The binder, an antibody Fv, covered a mostly helical surface of the HigA family addiction module antidote protein from Desulfarculaceae. On this surface, leucine and proline side chains lay among glutamines and acidic residues.

Target sequence: MYQKETPHPMHPGHVLLDQYLLPQQETISRLARRMKVPQGMLQRVVNGESPLCRALAHKLAQHYDQPVDYWLRLQVRYDQ

Starting design: VH: EVQLQQSGAELVRPGALVKLSCKASGFTFTDHLMHWVKQRPEQGLELIGWIYPRDGKTIYDPKFQDKASITADTSSNTAYLQLSSLTSEDTAVYYCARLDRGGLDYWGQGTTLTVSS VL: DIKMTQSPSSMSASLGESVTITCKASRDIIRLVSWYQQKPWKSPKTLIYYASKLADGVPSRFSGSGSGQDYSLTISSLESDDTATYYCLQVNYSPSTFGSGTKLELK

Structure prediction before any mutation:
């Protein structure tokens, strides 16, 4: 496919930003504090610069009403 | 292909009410914040607000809190901007734009609103 | 509201030169800034998101940088097609805030 007619899956960090953080007016710094994860690690994932690892998937599953597998599948789809 | 098709130009009298539309295609409408942006002649861009079509949540810039009402219809993939109590200050081009990856990556063509007294 | 102070308000430059436009936020916006190009009578076009990520189809002579409160857009090897007004936007804080714009004209 030589055109952008079929969308590439979003990076899981972009899903987190666009569908959870921004709609809920949650900042990266506040979320990192509430989940007890390093802010720099969360920032890199949100920017699409690092993958959403299993450890972060577990933290997100505890924080949002989505299972661990939901988050992991976003990364799998992105990597394909 | 992502497209945002806005409704046509409007010429209205002061005090009137107008409803502008922005029909989305080529993407999942409920996955993206939809922004409305105002630009007066020869002036910069101002955010009016946004709507999250998944749940209807809206946010407005305080300057527009009592002027604008943003809605969305997920069955027609259309966002709406309603403006009330129109004055000459409302004469502008109004854009819709979708948020993706923390930025406004696709913009509608703009709707020109002229409030003539 | 977060204030985005964009400078300069206008500038002139020659083909082939390099120019830099800046935006300073009133608070740390943690790189959640994007840059837009708008030509007369046209909708804005996205150039950069996440401070430094080039949008699809945008030439690599556009680049973004910055962190904290200070961000910049650099256009190298200017072409006549670069005549436009440029805006920054922060999305870290609601409501999102545009810079006031920089009008770039080629001599």

Binder residues carry the prefix H: for the heavy chain or L: for the light chain, target residues have no prefix, and numbering is sequential along each chain. At the start, the heavy chain covered Asp18, Gln19, Leu22 and Pro23, while the light chain reached Leu17, Ile28, Gln43 and Glu49. All structures and outcomes were computed predictions, and none was confirmed by experiment.

## Variant 1: CDR-H2

H:Arg54Tyr + H:Lys57Tyr + H:Ile59Thr scored below the starting design. Originally, H:Arg54 hydrogen-bonded to Gln19, H:Lys57 lay against Pro23, and H:Ile59 rested on Gln25. The variant could not be placed reliably on the target, and no single mutation could be blamed. The starting sequence remained the working design, the one on which the next variant was built.

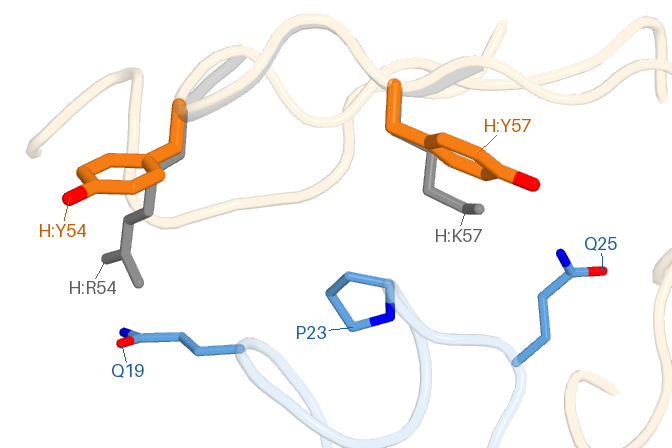
H:Lys57Tyr and H:Arg54Tyr are overlaid on the earlier pose near Gln19, Pro23 and Gln25, with old side chains gray, new ones orange and target residues blue. Dashes in these pictures mark polar contacts in a single prediction; the discussion ignores those that don't recur across predictions.

## Variant 2: H:Leu99

H:Leu99His was predicted to be deleterious and was dropped. This CDR-H3 leucine had made a hydrophobic contact with Leu22. Histidine's rigid, polar ring probably suited that partner less well, although its own position was uncertain.

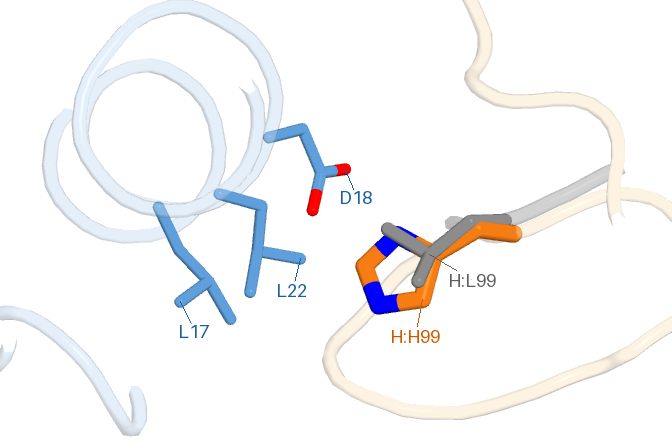
H:Leu99His is shown with Leu17, Asp18 and Leu22.

## Variant 3: CDR-H3 and CDR-L1

H:Asp100His + H:Gly103Ile + L:Ile30Asp ranked lower than the working design. H:Asp100 had sat near the like-charged Asp18, and H:Gly103 had no consistent target contact. L:Ile30 had packed against Ile28 and Gln43, with its backbone hydrogen-bonded to Gln43. The variant gave no dependable structure, and since a helpful mutation can be masked by a harmful one, its rejection said little about any one position.

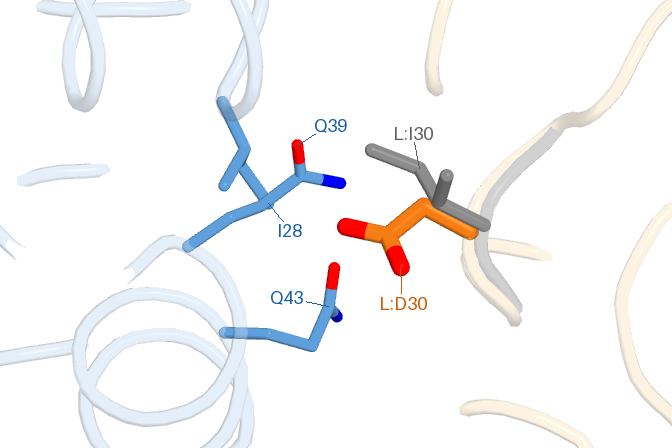
L:Ile30Asp is superimposed on the earlier pose beside Ile28, Gln39 and Gln43.

## Variant 4: Histidine for L:Ser94

L:Ser94His was computed to be unfavorable and was set aside. The small CDR-L3 serine had fitted against Gln25. A histidine may have been too bulky there, but the modelled complex was too uncertain to show a clash.

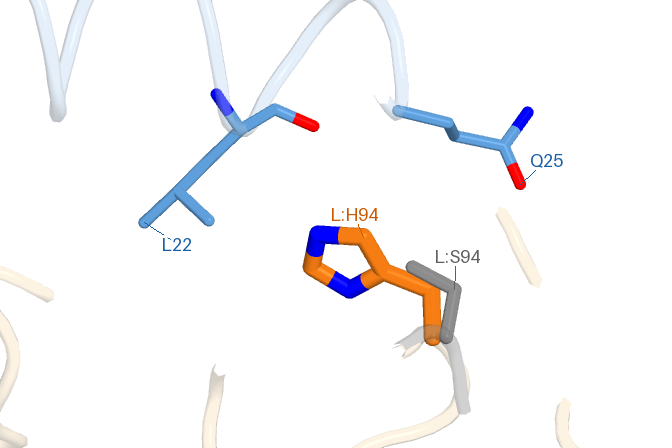
L:Ser94His is laid onto the earlier pose with Leu22 and Gln25.

## Variant 5: Aspartate for L:Ser94

L:Ser94Asp also scored below the working design. Whether aspartate preserved the contact with Gln25 could not be determined. Taken together, the two replacements suggested a preference for a small, uncharged side chain, and serine stayed.

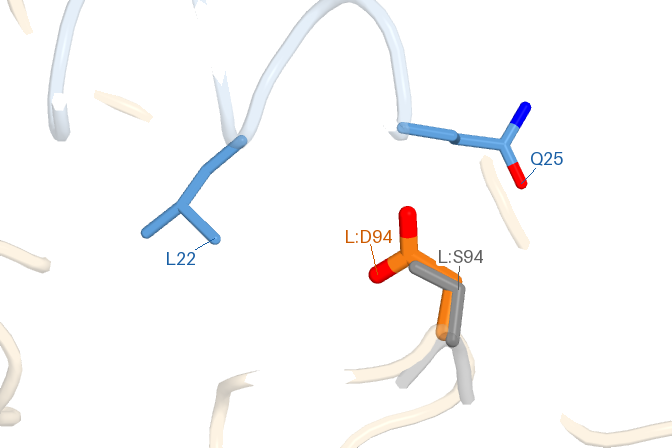
L:Ser94Asp appears on the earlier pose beside Leu22 and Gln25.

## Variant 6: H:Asp31

With H:Asp31Ser, the design was expected to be a weaker binder, so the aspartate was retained. This CDR-H1 residue had only grazed Gln19, and the serine variant had no reliable placement. So faint a contact did not explain the loss.

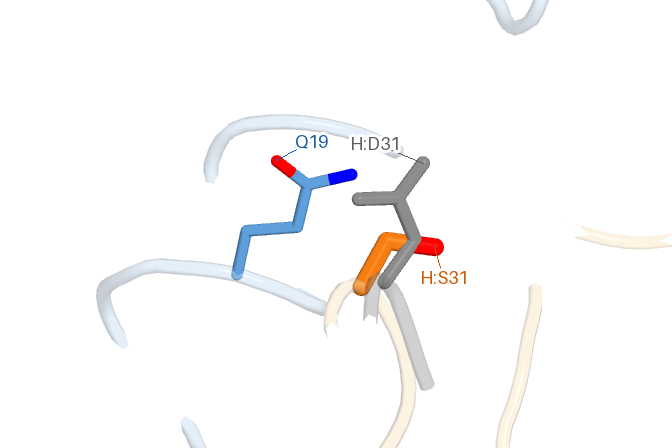
H:Asp31Ser is overlaid on the earlier pose next to Gln19.

## Variant 7: H:Asp100

H:Asp100Val was predicted to be beneficial. The CDR-H3 aspartate had held its negative charge close to that of Asp18, whereas the neutral valine merely brushed that residue. The gain therefore probably came from relieving repulsion more than from packing by the valine. Elsewhere, H:Lys57 picked up a contact with Gln25. This variant became the working design.

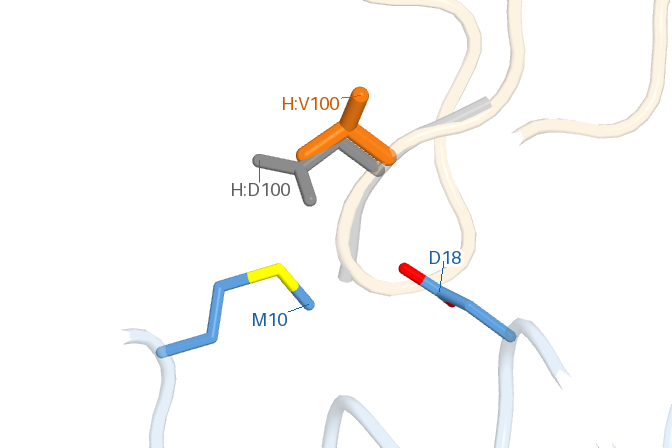
H:Asp100Val is shown with Met10 and Asp18.

## Variant 8: H:Leu99

H:Leu99Lys ranked far lower than the new working design and was discarded. The leucine now lay against both Asp18 and Leu22. Lysine could in principle pair with Asp18, but no trustworthy pose emerged to support that idea. As with histidine, the likely cost was putting a polar group where Leu22 had a nonpolar partner.

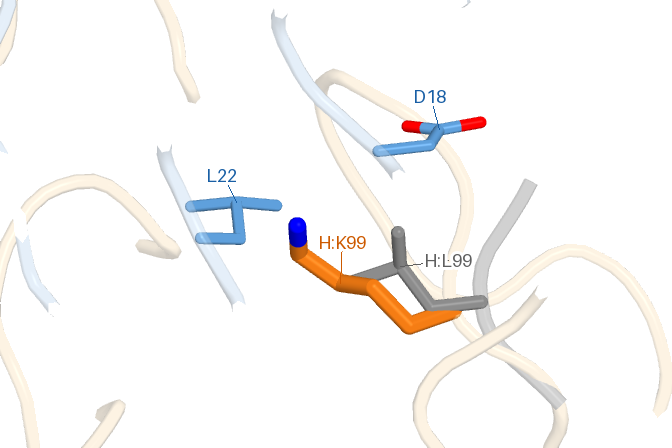
H:Leu99Lys is superimposed on the earlier pose near Asp18 and Leu22.

## Variant 9: L:Ile30

L:Ile30Glu was computed to be strongly unfavorable and was not kept. The CDR-L1 isoleucine had touched Ile28 and Gln43 and made a backbone hydrogen bond to the latter. Glutamate exchanged a branched hydrocarbon for a flexible acid, but its contacts could not be established, leaving the cause of the drop in this design unresolved.

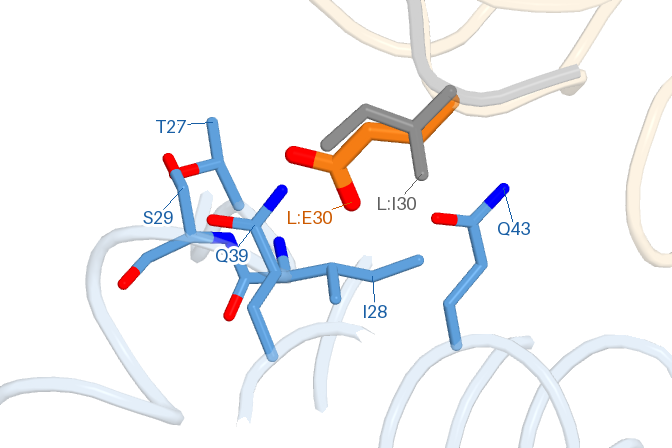
L:Ile30Glu is laid onto the earlier pose among Thr27, Ile28, Ser29, Gln39 and Gln43.

## Variant 10: L:Tyr50

L:Tyr50Asn scored far below the working design. From CDR-L2, the tyrosine had spanned His14, Leu17 and Asn47 while hydrogen-bonding to the backbone of Val46. The variant's binding mode was unclear, but asparagine was probably too short to supply either the ring's broad surface or the hydroxyl's reach. Tyrosine was retained.

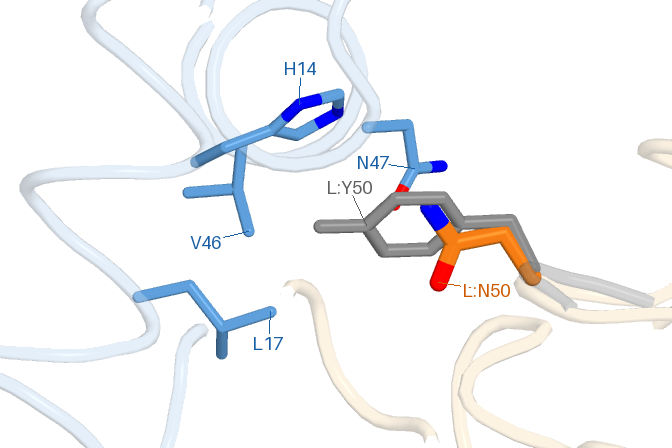
L:Tyr50Asn appears on the earlier pose with His14, Leu17, Val46 and Asn47.

## Variant 11: CDR-L1 and CDR-L3

L:Ile30Asn + L:Arg31His + L:Val91Tyr was expected to be a much weaker binder and was dropped. L:Ile30 had engaged Ile28 and Gln43, L:Arg31 had lightly touched Gln43 and Asn47, and L:Val91 had rested on Leu22. A large tyrosine might have crowded Leu22, but the complex was poorly defined and the three effects could not be separated.

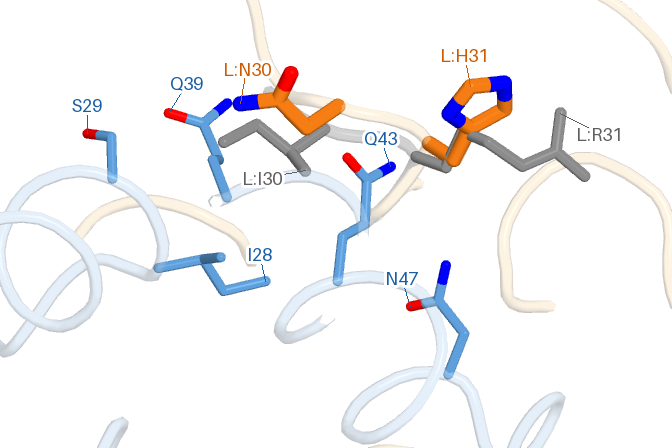
L:Ile30Asn and L:Arg31His are overlaid on the earlier pose near Ile28, Ser29, Gln39, Gln43 and Asn47.

## Variant 12: Aspartate for H:Tyr52

H:Tyr52Asp was predicted to be highly deleterious, leaving the working design unchanged. This CDR-H2 tyrosine had lain against Pro23, and aromatic rings often pair well with proline. A short, charged aspartate presumably could not replace that surface, though the prediction settled on no clear arrangement.

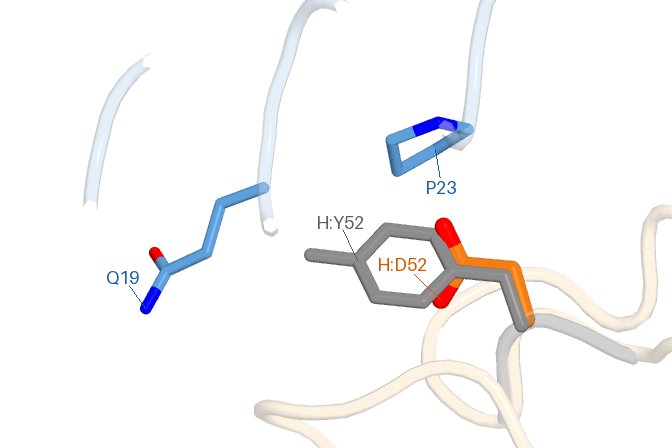
H:Tyr52Asp is superimposed on the earlier pose beside Gln19 and Pro23.

## Variant 13: Phenylalanine for H:Tyr52

H:Tyr52Phe ranked higher and was carried forward alongside H:Asp100Val. Phenylalanine kept the contact with Pro23 and also packed against Gln19, while H:Lys57 lost its contact with Gln25. Set beside the aspartate result, this suggested that the ring was the useful part of tyrosine. Removing the hydroxyl may have let it settle closer to Gln19.

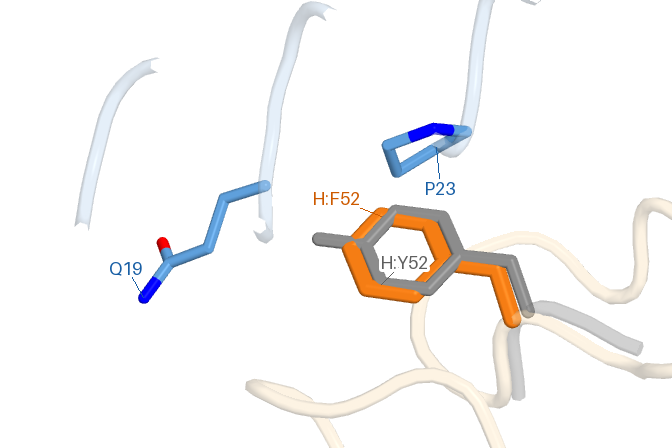
H:Tyr52Phe is shown with Gln19 and Pro23.

## Variant 14: H:Arg54

H:Arg54Glu scored far below the updated working design and was rejected. Arginine had hydrogen-bonded to Gln19, whereas glutamate could not be located with confidence. Its shorter reach, inability to donate a hydrogen bond, or negative charge near a helix bearing Asp18 could each have contributed.

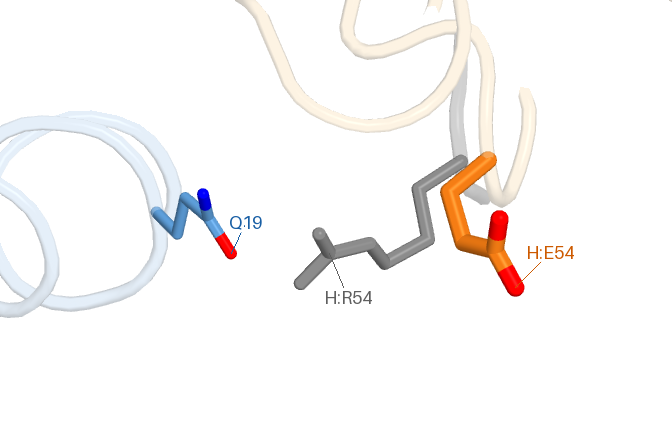
H:Arg54Glu is laid onto the earlier pose next to Gln19.

## Variant 15: L:Ile30

L:Ile30Glu, made this time on the design containing H:Phe52, was computed to be strongly favorable and joined the working design. In place of isoleucine's contacts with Ile28 and Gln43, glutamate hydrogen-bonded to the backbone of Ile28 and Ser29 and to the Ser29 side chain. These residues began a helix, where exposed backbone amides typically suit a carboxylate.

The same mutation had ranked far lower in variant 9, and the two variants differed only by H:Tyr52Phe. The contacts did not explain this dependence on the other chain. Phenylalanine may have steadied a pose in which glutamate could reach its partners.

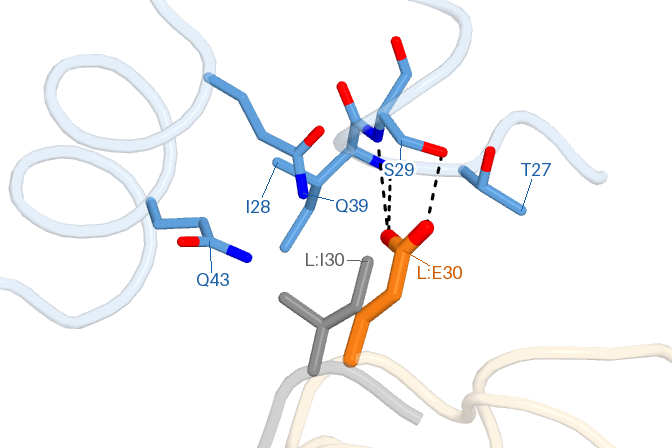
L:Ile30Glu is shown among Thr27, Ile28, Ser29, Gln39 and Gln43.

## Variant 16: The heavy-chain loops

H:Asp31Asn + H:Asp55Asn + H:Gly103His scored above the working design, and all three mutations were kept. H:Asn31 lay against Gln19, as the aspartate had by this stage, while the other two positions had no lasting target contact before or after. The contacts thus offered no explanation. Shedding negative charge may have helped near the target's acidic groups, but no single mutation could be credited.

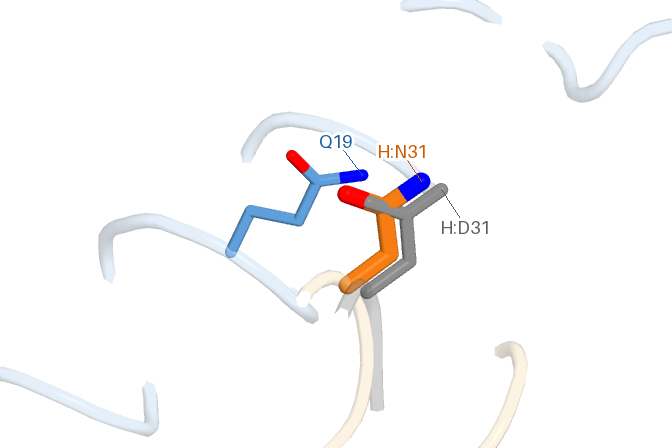
H:Asp31Asn is shown beside Gln19.

## Variant 17: L:Lys53

L:Lys53Ser was predicted to be roughly neutral and was not adopted. The CDR-L2 lysine had packed against Glu49 and formed a salt bridge with it, whereas serine only skimmed Asn47. The bridge apparently added little, perhaps because water competes well for such charged groups.

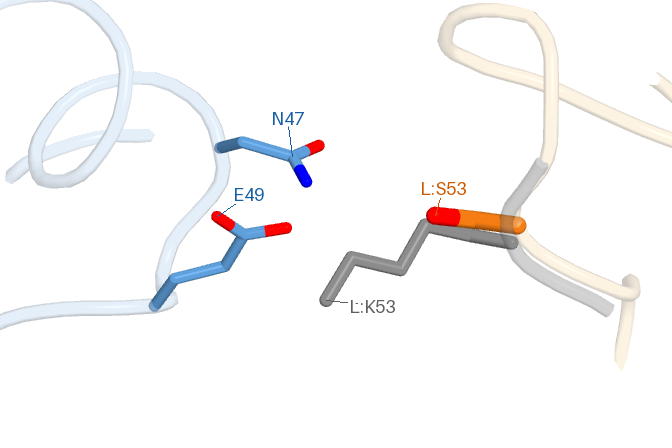
L:Lys53Ser is shown with Asn47 and Glu49.

## The final design and the target's preferences

Variant 16 was the best overall, ranking far higher than the start with a confidently predicted interface. It carried H:Asp31Asn + H:Tyr52Phe + H:Asp55Asn + H:Asp100Val + H:Gly103His + L:Ile30Glu.

Final design: VH: EVQLQQSGAELVRPGALVKLSCKASGFTFTNHLMHWVKQRPEQGLELIGWIFPRNGKTIYDPKFQDKASITADTSSNTAYLQLSSLTSEDTAVYYCARLVRGHLDYWGQGTTLTVSS VL: DIKMTQSPSSMSASLGESVTITCKASRDIERLVSWYQQKPWKSPKTLIYYASKLADGVPSRFSGSGSGQDYSLTISSLESDDTATYYCLQVNYSPSTFGSGTKLELK

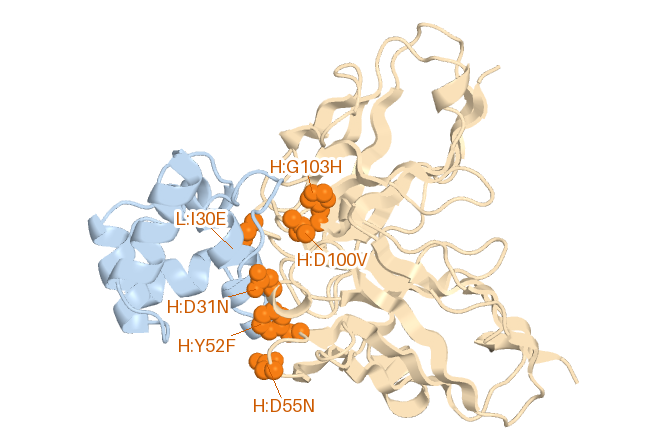
The whole final complex is shown with the target pale blue, the binder pale orange and side chains that differ from the start as orange spheres.

The predictions favored nonpolar cover for Leu22 and Pro23, with an aliphatic side chain at H:99 and an aromatic ring at H:52, preferably phenylalanine. H:Leu33 and H:Trp50 shared this patch but were never varied. Around it, the preferred residues were L:Tyr50 against Asn47, the long hydrogen-bond donor H:Arg54 at Gln19, and the small L:Ser94 beside Gln25.

Asp18 was met by backbone hydrogen bonds from H:Arg101 and H:Gly102, with neutral valine favored at H:100. The largest computed gain came from L:Glu30 bonding to Ile28 and Ser29, though only with H:Phe52 present. The salt bridge to Glu49 appeared dispensable.

The predictions argued against acidic side chains at H:52, H:54 and H:100, polar or charged ones at H:99, bulk or charge at L:94, and loss of the ring at L:50.